Biochemist: An exposed strand offers backbone hydrogen bonds that water can already satisfy, among a mixture of polar and oily side chains. How does a binder compete for such a site? Our target is a cyclophilin-like domain-containing protein from Rhizobium.

The target sequence: MVAAADQAAADAKTAAKAAQDLASSVDGAIKAGAPVWEYYYTITQSLPVSVALSGLRLSAPAAKAKVGDLVFIHPAGRPTVGALTLGFIFVQSTGFVNVDGVIDVNCVLPPISAVGTLSVPLRLRGFRPAA

The starting 74-residue minibinder: DSYEFSKKMSDVYTEYVKENGVKGISSLVIDEDDGVYTLTVSYKGRVDSIELKDTDDFEETKKEFRAFLKKVFQ

The predicted pose of the binder on its target:
């Protein structure tokens, strides 16, 4: 009777360790797919009376960004010019980190006949390939 | 949602830029770690940061941030 209880305890301990090892493995896999940094990034630019269809290259400080990071860019809200809400602005959905601590973002502005402050709210995420 | 504070601070920043007629390009980058928000403003080669927390006293936080913006955009 004591020997059977001892074996049951050993079996339970083995099962618990196996479950623990699996949980650790799943946690590691989840973290490998997660971004290593996230930023809320708002760019402002004063605009002249009108702007033709043009590219706008924007650099922002980003202390966590390292050369080689894969940068993913999402809108975080509607862009505005003064009191006007813009219906569309194209932002390159991926960026690069060319030097540590700086993210480059490219936008294409539609033709705009408005004077004011352009404000473009973005969400940036960085992914770092495993070493 | 972690974005509510960042959105409010982005609105404060944008309104400051509008109100003060800031010319050219400037940017605000917000990073959050363990409840501490680092807000970094870049303007004409100057880069400066302030650390703020999302407290129940948003008006004091807004006042603190606007004072920081005044320093950066001087």
């Amino acid at each position: 009777m004591v020997a059977a209880a001892d074996q049951a305890a050993a079996d339970a301990k083995t099962a618990a360790k196996a479950a623990q090892d699996l949980a650790s493995s799943v946690d590691g896999a989840i973290k490998a797919g997660a971004p290593v940094w996230e930023y809320y990034y708002t760019i402002t630019q004063s605009l002249p009376v009108s702007v033709a269809l043009s590219g706008l290259r924007l650099s922002a400080p980003a202390a966590k960004a390292k050369v080689g990071d894969l940068v993913f860019i999402h809108p975080a809200g509607r862009p505005t010019v003064g009191a006007l809400t813009l219906g569309f602005i194209f932002v390159q959905s991926t960026g690069f980190v060319n030097v540590d601590g700086v993210i480059d973002v490219n936008c294409v502005l539609p033709p705009i006949s408005a004077v004011g402050t352009l404000s473009v709210p973005l969400r940036l995420r960085g992914f770092r390939p495993a070493a | 949602d972690s974005y509510e504070f960042s959105k409010k601070m982005s609105d404060v920043y944008t309104e400051y830029v509008k109100e003060n007629g800031v010319k050219g390009i400037s940017s605000l980058v917000i990073d959050e770690d363990d409840g501490v928000y680092t807000l970094t403003v870049s303007y004409k080669g100057r880069v400066d940061s302030i650390e703020l927390k999302d407290t129940d006293d948003f008006e004091e936080t807004k006042k603190e941030f606007r004072a920081f913006l005044k320093k950066v955009f001087q």

Structural biologist: The binder pairs its first strand with the target's Tyr40 to Ser46 stretch and lays its first helix alongside. Structures and outcomes here are all computed, not measured. Each variant of the binder is compared with the baseline, the best design so far.

Biochemist: Could tyrosine in place of Ser26 give the binder a tighter hold?

Structural biologist: No, the predicted hold is far looser. Ser26, in the pairing strand, hydrogen-bonds to target Thr44 through both backbone and side chain. With tyrosine, the binder cannot be placed reliably, perhaps because the ring lacks room.

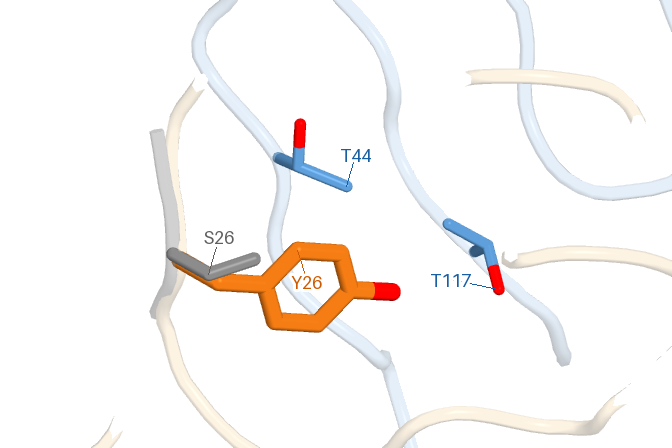
Tyrosine in place of Ser26 near target Thr44 and Thr117, with the old side chain gray, the new one orange and target residues blue. Throughout, dashed lines are the polar contacts of just the one model drawn; some don't hold up in repeat predictions, and the text doesn't count them.

Biochemist: Does lysine in place of Asp11 sacrifice binding strength?

Structural biologist: No, predicted strength is preserved. Neither residue makes steady target contact from this first-helix position, which may explain the tolerated charge reversal. Elsewhere, contacts appear with target Glu38 and Leu56, but the baseline stays.

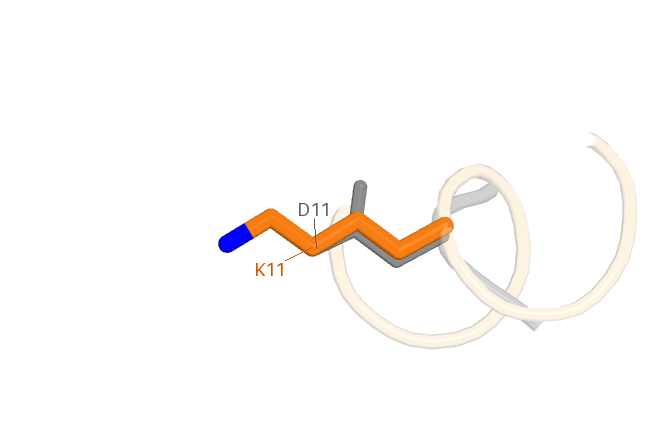
Lysine in place of Asp11, with no target residue close enough to draw.

Biochemist: Would valine in place of Ser10 be an affinity-maturing change?

Structural biologist: No, it sharply erodes predicted affinity. From the helix, Ser10 rests against target Tyr40 and hydrogen-bonds to Thr42. Valine leaves the docking uncertain; either the missing hydroxyl or the added branching could be responsible.

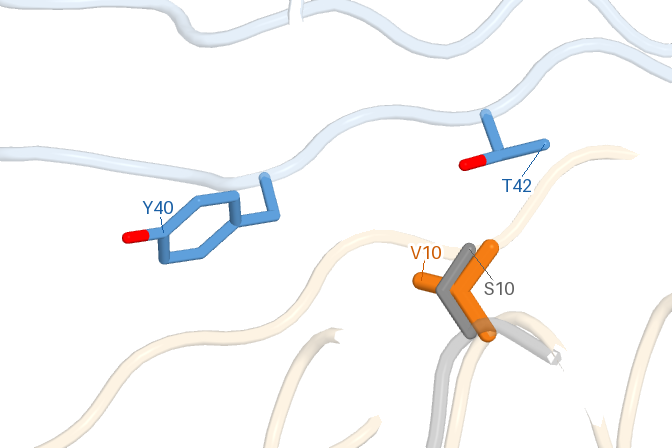
Valine in place of Ser10, beside target Tyr40 and Thr42.

Biochemist: Could serine in place of Val22 tighten the hold?

Structural biologist: No, the modelled hold loosens. This loop valine only grazes target Ser46. Serine gains a hydrogen bond there while binder Gly24 loses one, apparently an unfavorable trade.

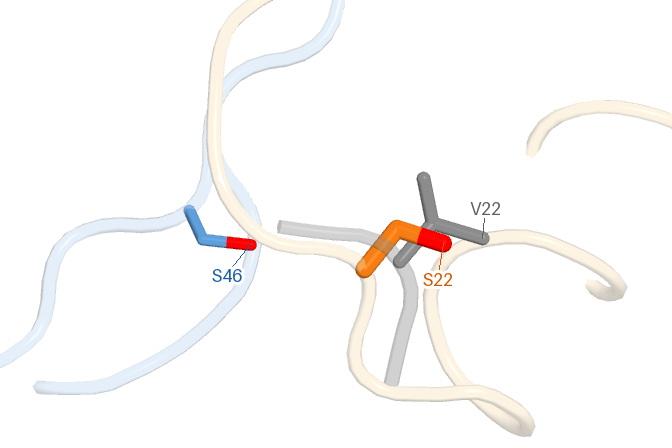
Serine in place of Val22, near target Ser46.

Biochemist: Do proline in place of Ile25, glycine in place of Ser27 and glutamate in place of Val29 together sacrifice strength?

Structural biologist: Yes, a large loss is predicted. In the original strand, Ile25 contacts target Gln45 and Leu58, Ser27 meets target Tyr41, and Val29 lies against target Tyr39 and Tyr41. The variant yields no dependable complex. Proline and glycine generally weaken strands, and glutamate brings charge to an aromatic patch, but their effects cannot be separated here.

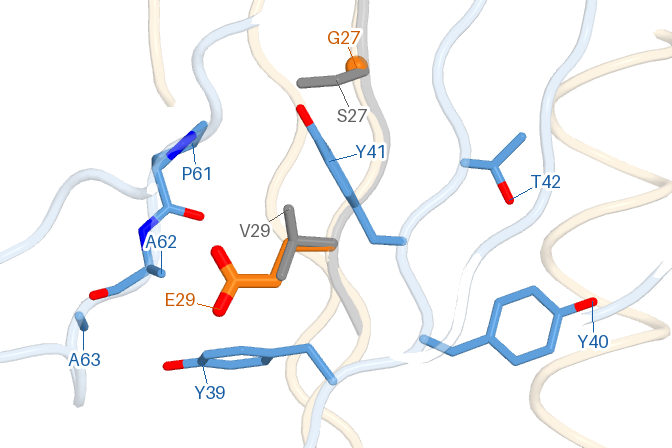
Glutamate in place of Val29 and glycine in place of Ser27, laid onto the earlier pose near target Tyr39, Tyr41 and Pro61.

Biochemist: Would proline in place of Ile25 alone mature affinity?

Structural biologist: No, predicted affinity falls, though less severely. Isoleucine's packing gives way to glancing contacts with target Thr44 and Gln45, and binder Gly24 loses its backbone pairing with target Ser46. Proline's constrained ring probably distorts the start of the strand.

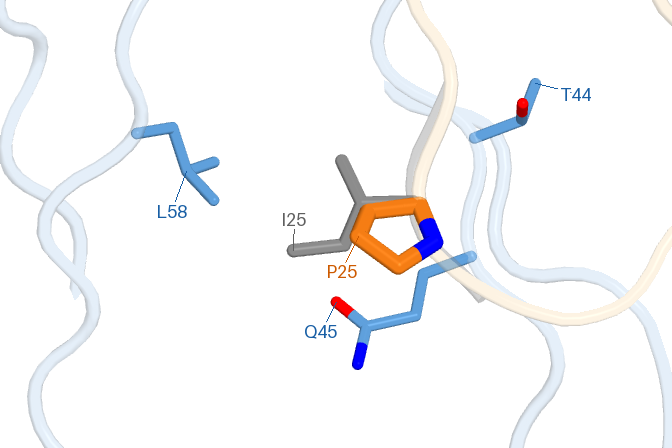
Proline in place of Ile25, near target Thr44, Gln45 and Leu58.

Biochemist: Could methionine in place of Asp33 strengthen the grip?

Structural biologist: No, a weaker grip is expected. Both residues, at the strand's far end, merely brush target Lys64, so the contacts don't explain it. Losing negative charge near that lysine may matter.

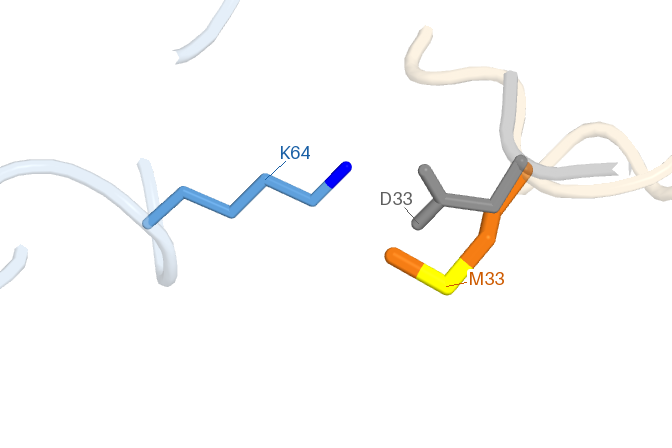
Methionine in place of Asp33, near target Lys64.

Biochemist: Does tyrosine in place of Ile25 cost binding strength?

Structural biologist: No, predicted strength improves, and this becomes the baseline. Tyrosine keeps the contact with target Leu58 and trades Gln45 for Ile43. Its ring may cover those oily side chains well enough to offset the hydrogen bonds lost between binder Ser26 and target Thr44, whose backbones stay paired.

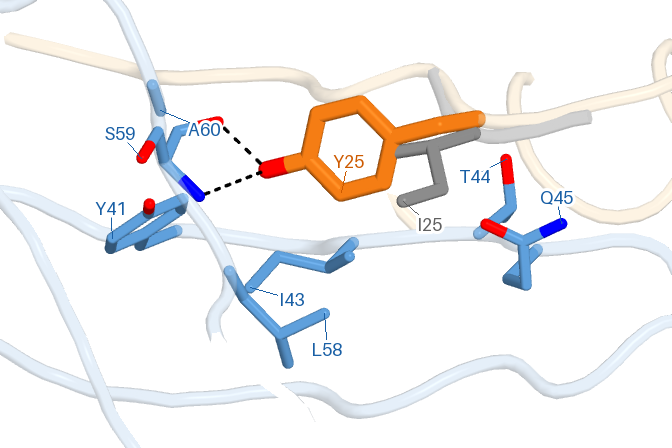
Tyrosine in place of Ile25, near target Tyr41, Ile43, Gln45 and Leu58.

Biochemist: Would glutamine in place of Tyr13 count as affinity maturation?

Structural biologist: No, computed affinity drops steeply. This helix tyrosine lies across target Thr42 and Thr44, hydrogen-bonding to the latter. Glutamine can also form hydrogen bonds, yet gives no convincing bound arrangement, suggesting that the ring matters.

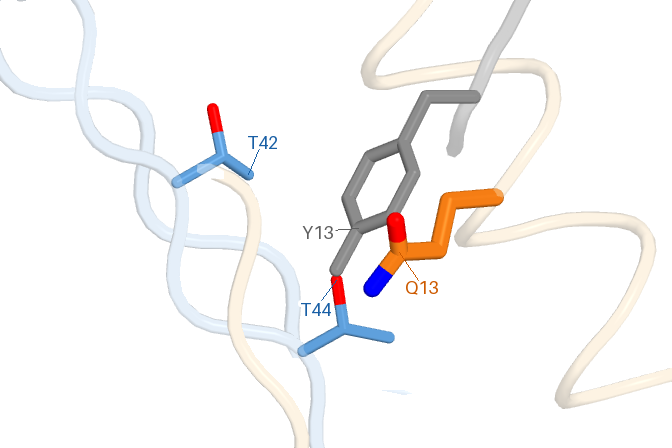
Glutamine in place of Tyr13, beside target Thr42 and Thr44.

Biochemist: Could asparagine in place of Asp31 give a tighter hold?

Structural biologist: No, the predicted hold is looser. This strand position still leans on target Tyr39 but loses its salt bridge to Lys64. The similar shapes point to charge as the cause, and binder Ser26 regaining its hydrogen bonds does not compensate.

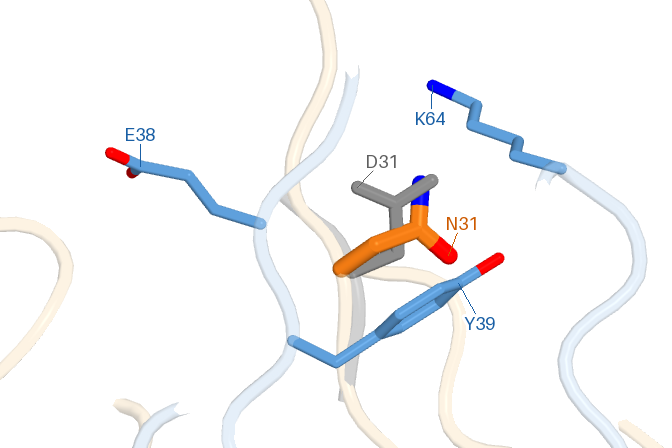
Asparagine in place of Asp31, near target Glu38, Tyr39 and Lys64.

Biochemist: Do aspartate in place of Gly24, methionine in place of Tyr25 and leucine in place of Ser26 sacrifice strength?

Structural biologist: Yes, predicted strength falls greatly. In the baseline, this loop-to-strand segment pairs with target Ser46 and Thr44 and covers Ile43 and Leu58. The variant's placement is unresolved. Crowding at two formerly small residues is plausible, though no single change can be blamed.

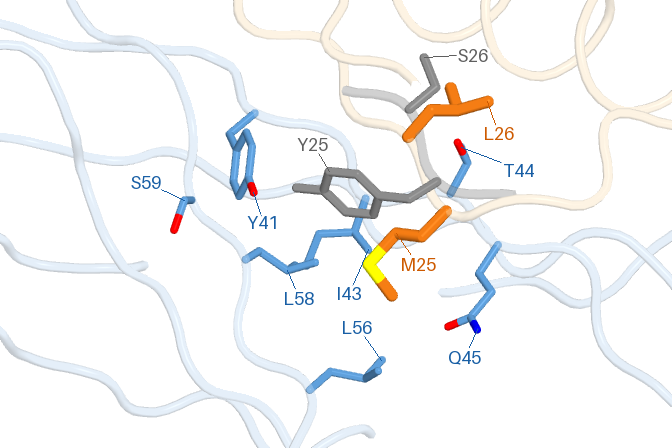
Methionine in place of Tyr25 and leucine in place of Ser26, near target Ile43, Thr44 and Leu58.

Biochemist: Would alanine in place of Lys23 mature affinity?

Structural biologist: No, modelled affinity stays flat. Either loop residue only skims target Ser46, so the side chain seems to contribute little. Binder Ser26 recovers its hydrogen bonds, but the change is not kept.

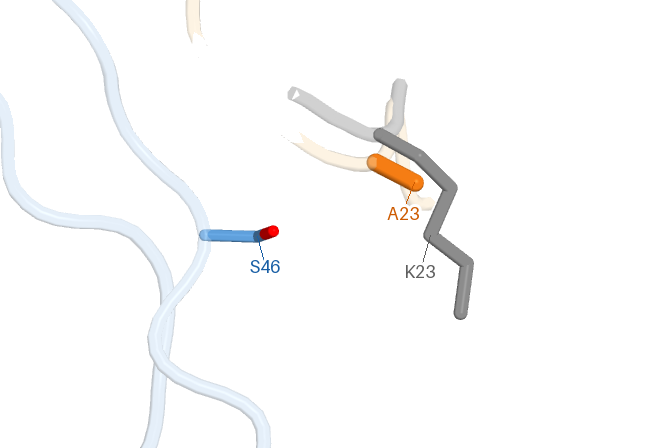
Alanine in place of Lys23, near target Ser46.

Biochemist: Could phenylalanine in place of the binder's Thr40 tighten its hold?

Structural biologist: No, the predicted hold stays similar, and threonine remains. From the second strand, the ring settles against target Pro61, which threonine hardly reaches. Meanwhile, binder Tyr25 loses contact with target Leu58, possibly cancelling the gain.

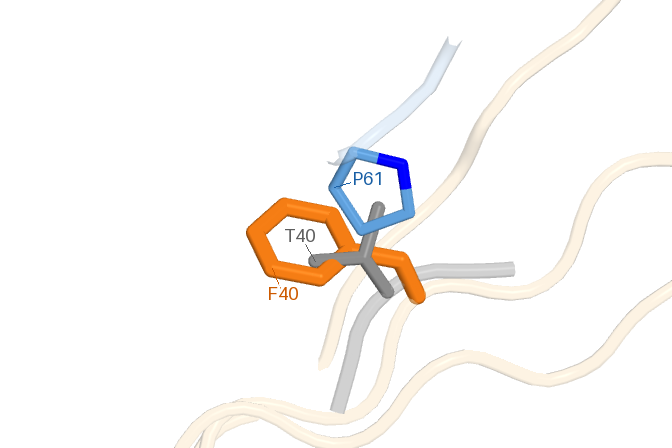
Phenylalanine in place of Thr40, beside target Pro61.

Biochemist: Does leucine in place of Val29 sacrifice strength?

Structural biologist: No, computed strength improves, and leucine joins the baseline. Like valine, it contacts target Tyr39 and Tyr41, perhaps fitting them better with its longer reach. Binder Asp33 also gains a salt bridge to target Lys64, and binder Ser26 regains a hydrogen bond to target Thr44.

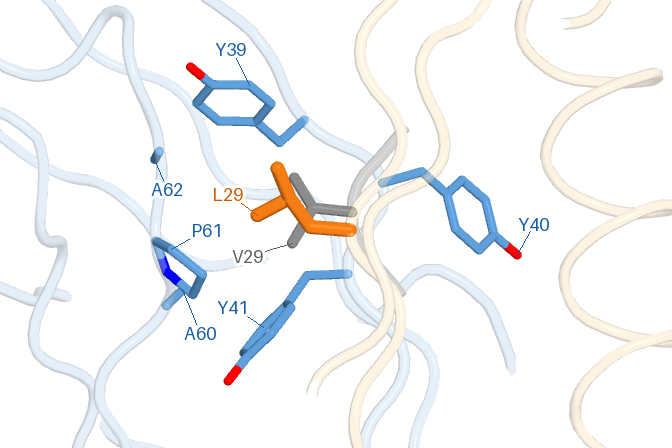
Leucine in place of Val29, near target Tyr39, Tyr41, Pro61 and Ala62.

Biochemist: Would phenylalanine in place of Tyr13, threonine in place of Tyr25 and asparagine in place of Thr40 together mature affinity?

Structural biologist: Yes, predicted affinity rises, and all three carry forward. Phe13 stays against target Thr44, losing the hydrogen bond and the Thr42 contact. Thr25 keeps target Leu58 and hydrogen-bonds to Gln45, giving up Ile43 and a hydrogen bond that tyrosine makes to target Tyr41 in this baseline. Asn40, like threonine, scarcely meets target Pro61. Elsewhere, binder Leu29 reaches that proline, and binder Glu32 gains a backbone hydrogen bond to target Lys64. No one change can take the credit.

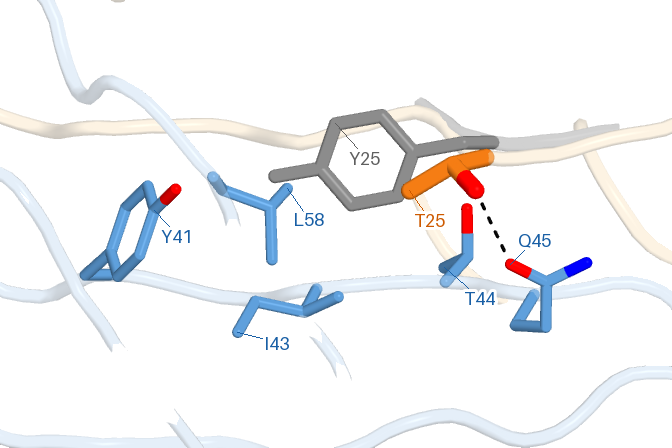
Threonine in place of Tyr25, near target Tyr41, Ile43, Gln45 and Leu58.

Biochemist: Could asparagine in place of Val17 give a firmer hold?

Structural biologist: No, a similar hold is expected, so valine stays. From the helix, it touches target Thr44 and Thr117. Asparagine keeps Thr44 and adds a hydrogen bond there, but loses Thr117. Binder Phe13 gains target Thr42 while binder Thr25 loses target Leu58, so the exchanges seem to balance.

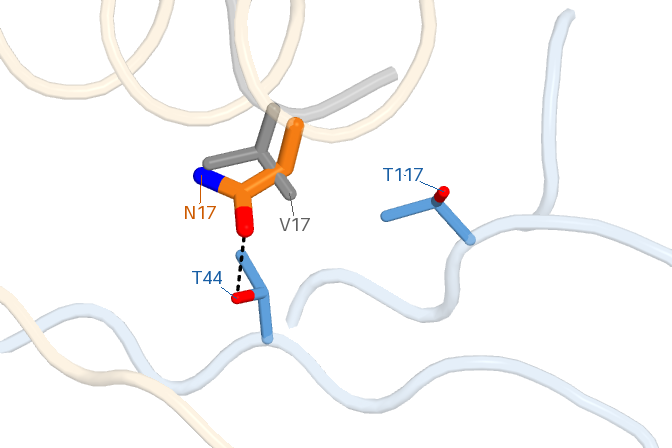
Asparagine in place of Val17, beside target Thr44 and Thr117.

Biochemist: Which design comes out best?

Structural biologist: The one carrying Phe13, Thr25, Leu29 and Asn40. It is predicted to bind far better than the start, with a confidently modelled interface.

Its sequence: DSYEFSKKMSDVFTEYVKENGVKGTSSLLIDEDDGVYTLNVSYKGRVDSIELKDTDDFEETKKEFRAFLKKVFQ

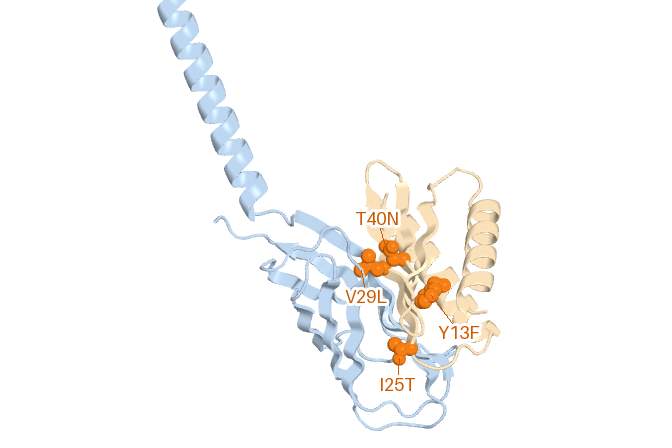
The whole final complex, with the target pale blue, the binder pale orange and side chains that differ from the start as orange spheres.

Biochemist: So what does this target want from a binder?

Structural biologist: The predictions favor backbone pairing from binder positions 24, 26, 28 and 30 to target Ser46, Thr44, Thr42 and Tyr40, with small residues kept at 24 and 26. They favor leucine at 29 against the target's tyrosines, and acidic residues at 31 and 33 near its Lys64. Position 25 can meet target Leu58 with tyrosine or, alongside other changes, threonine. On the helix, they favor serine at 10 and an aromatic ring at 13, whose hydroxyl appears dispensable. They argue against proline in the pairing strand, bulk at 26, valine at 10, serine at 22, and removing either the ring at 13 or the charges at 31 and 33.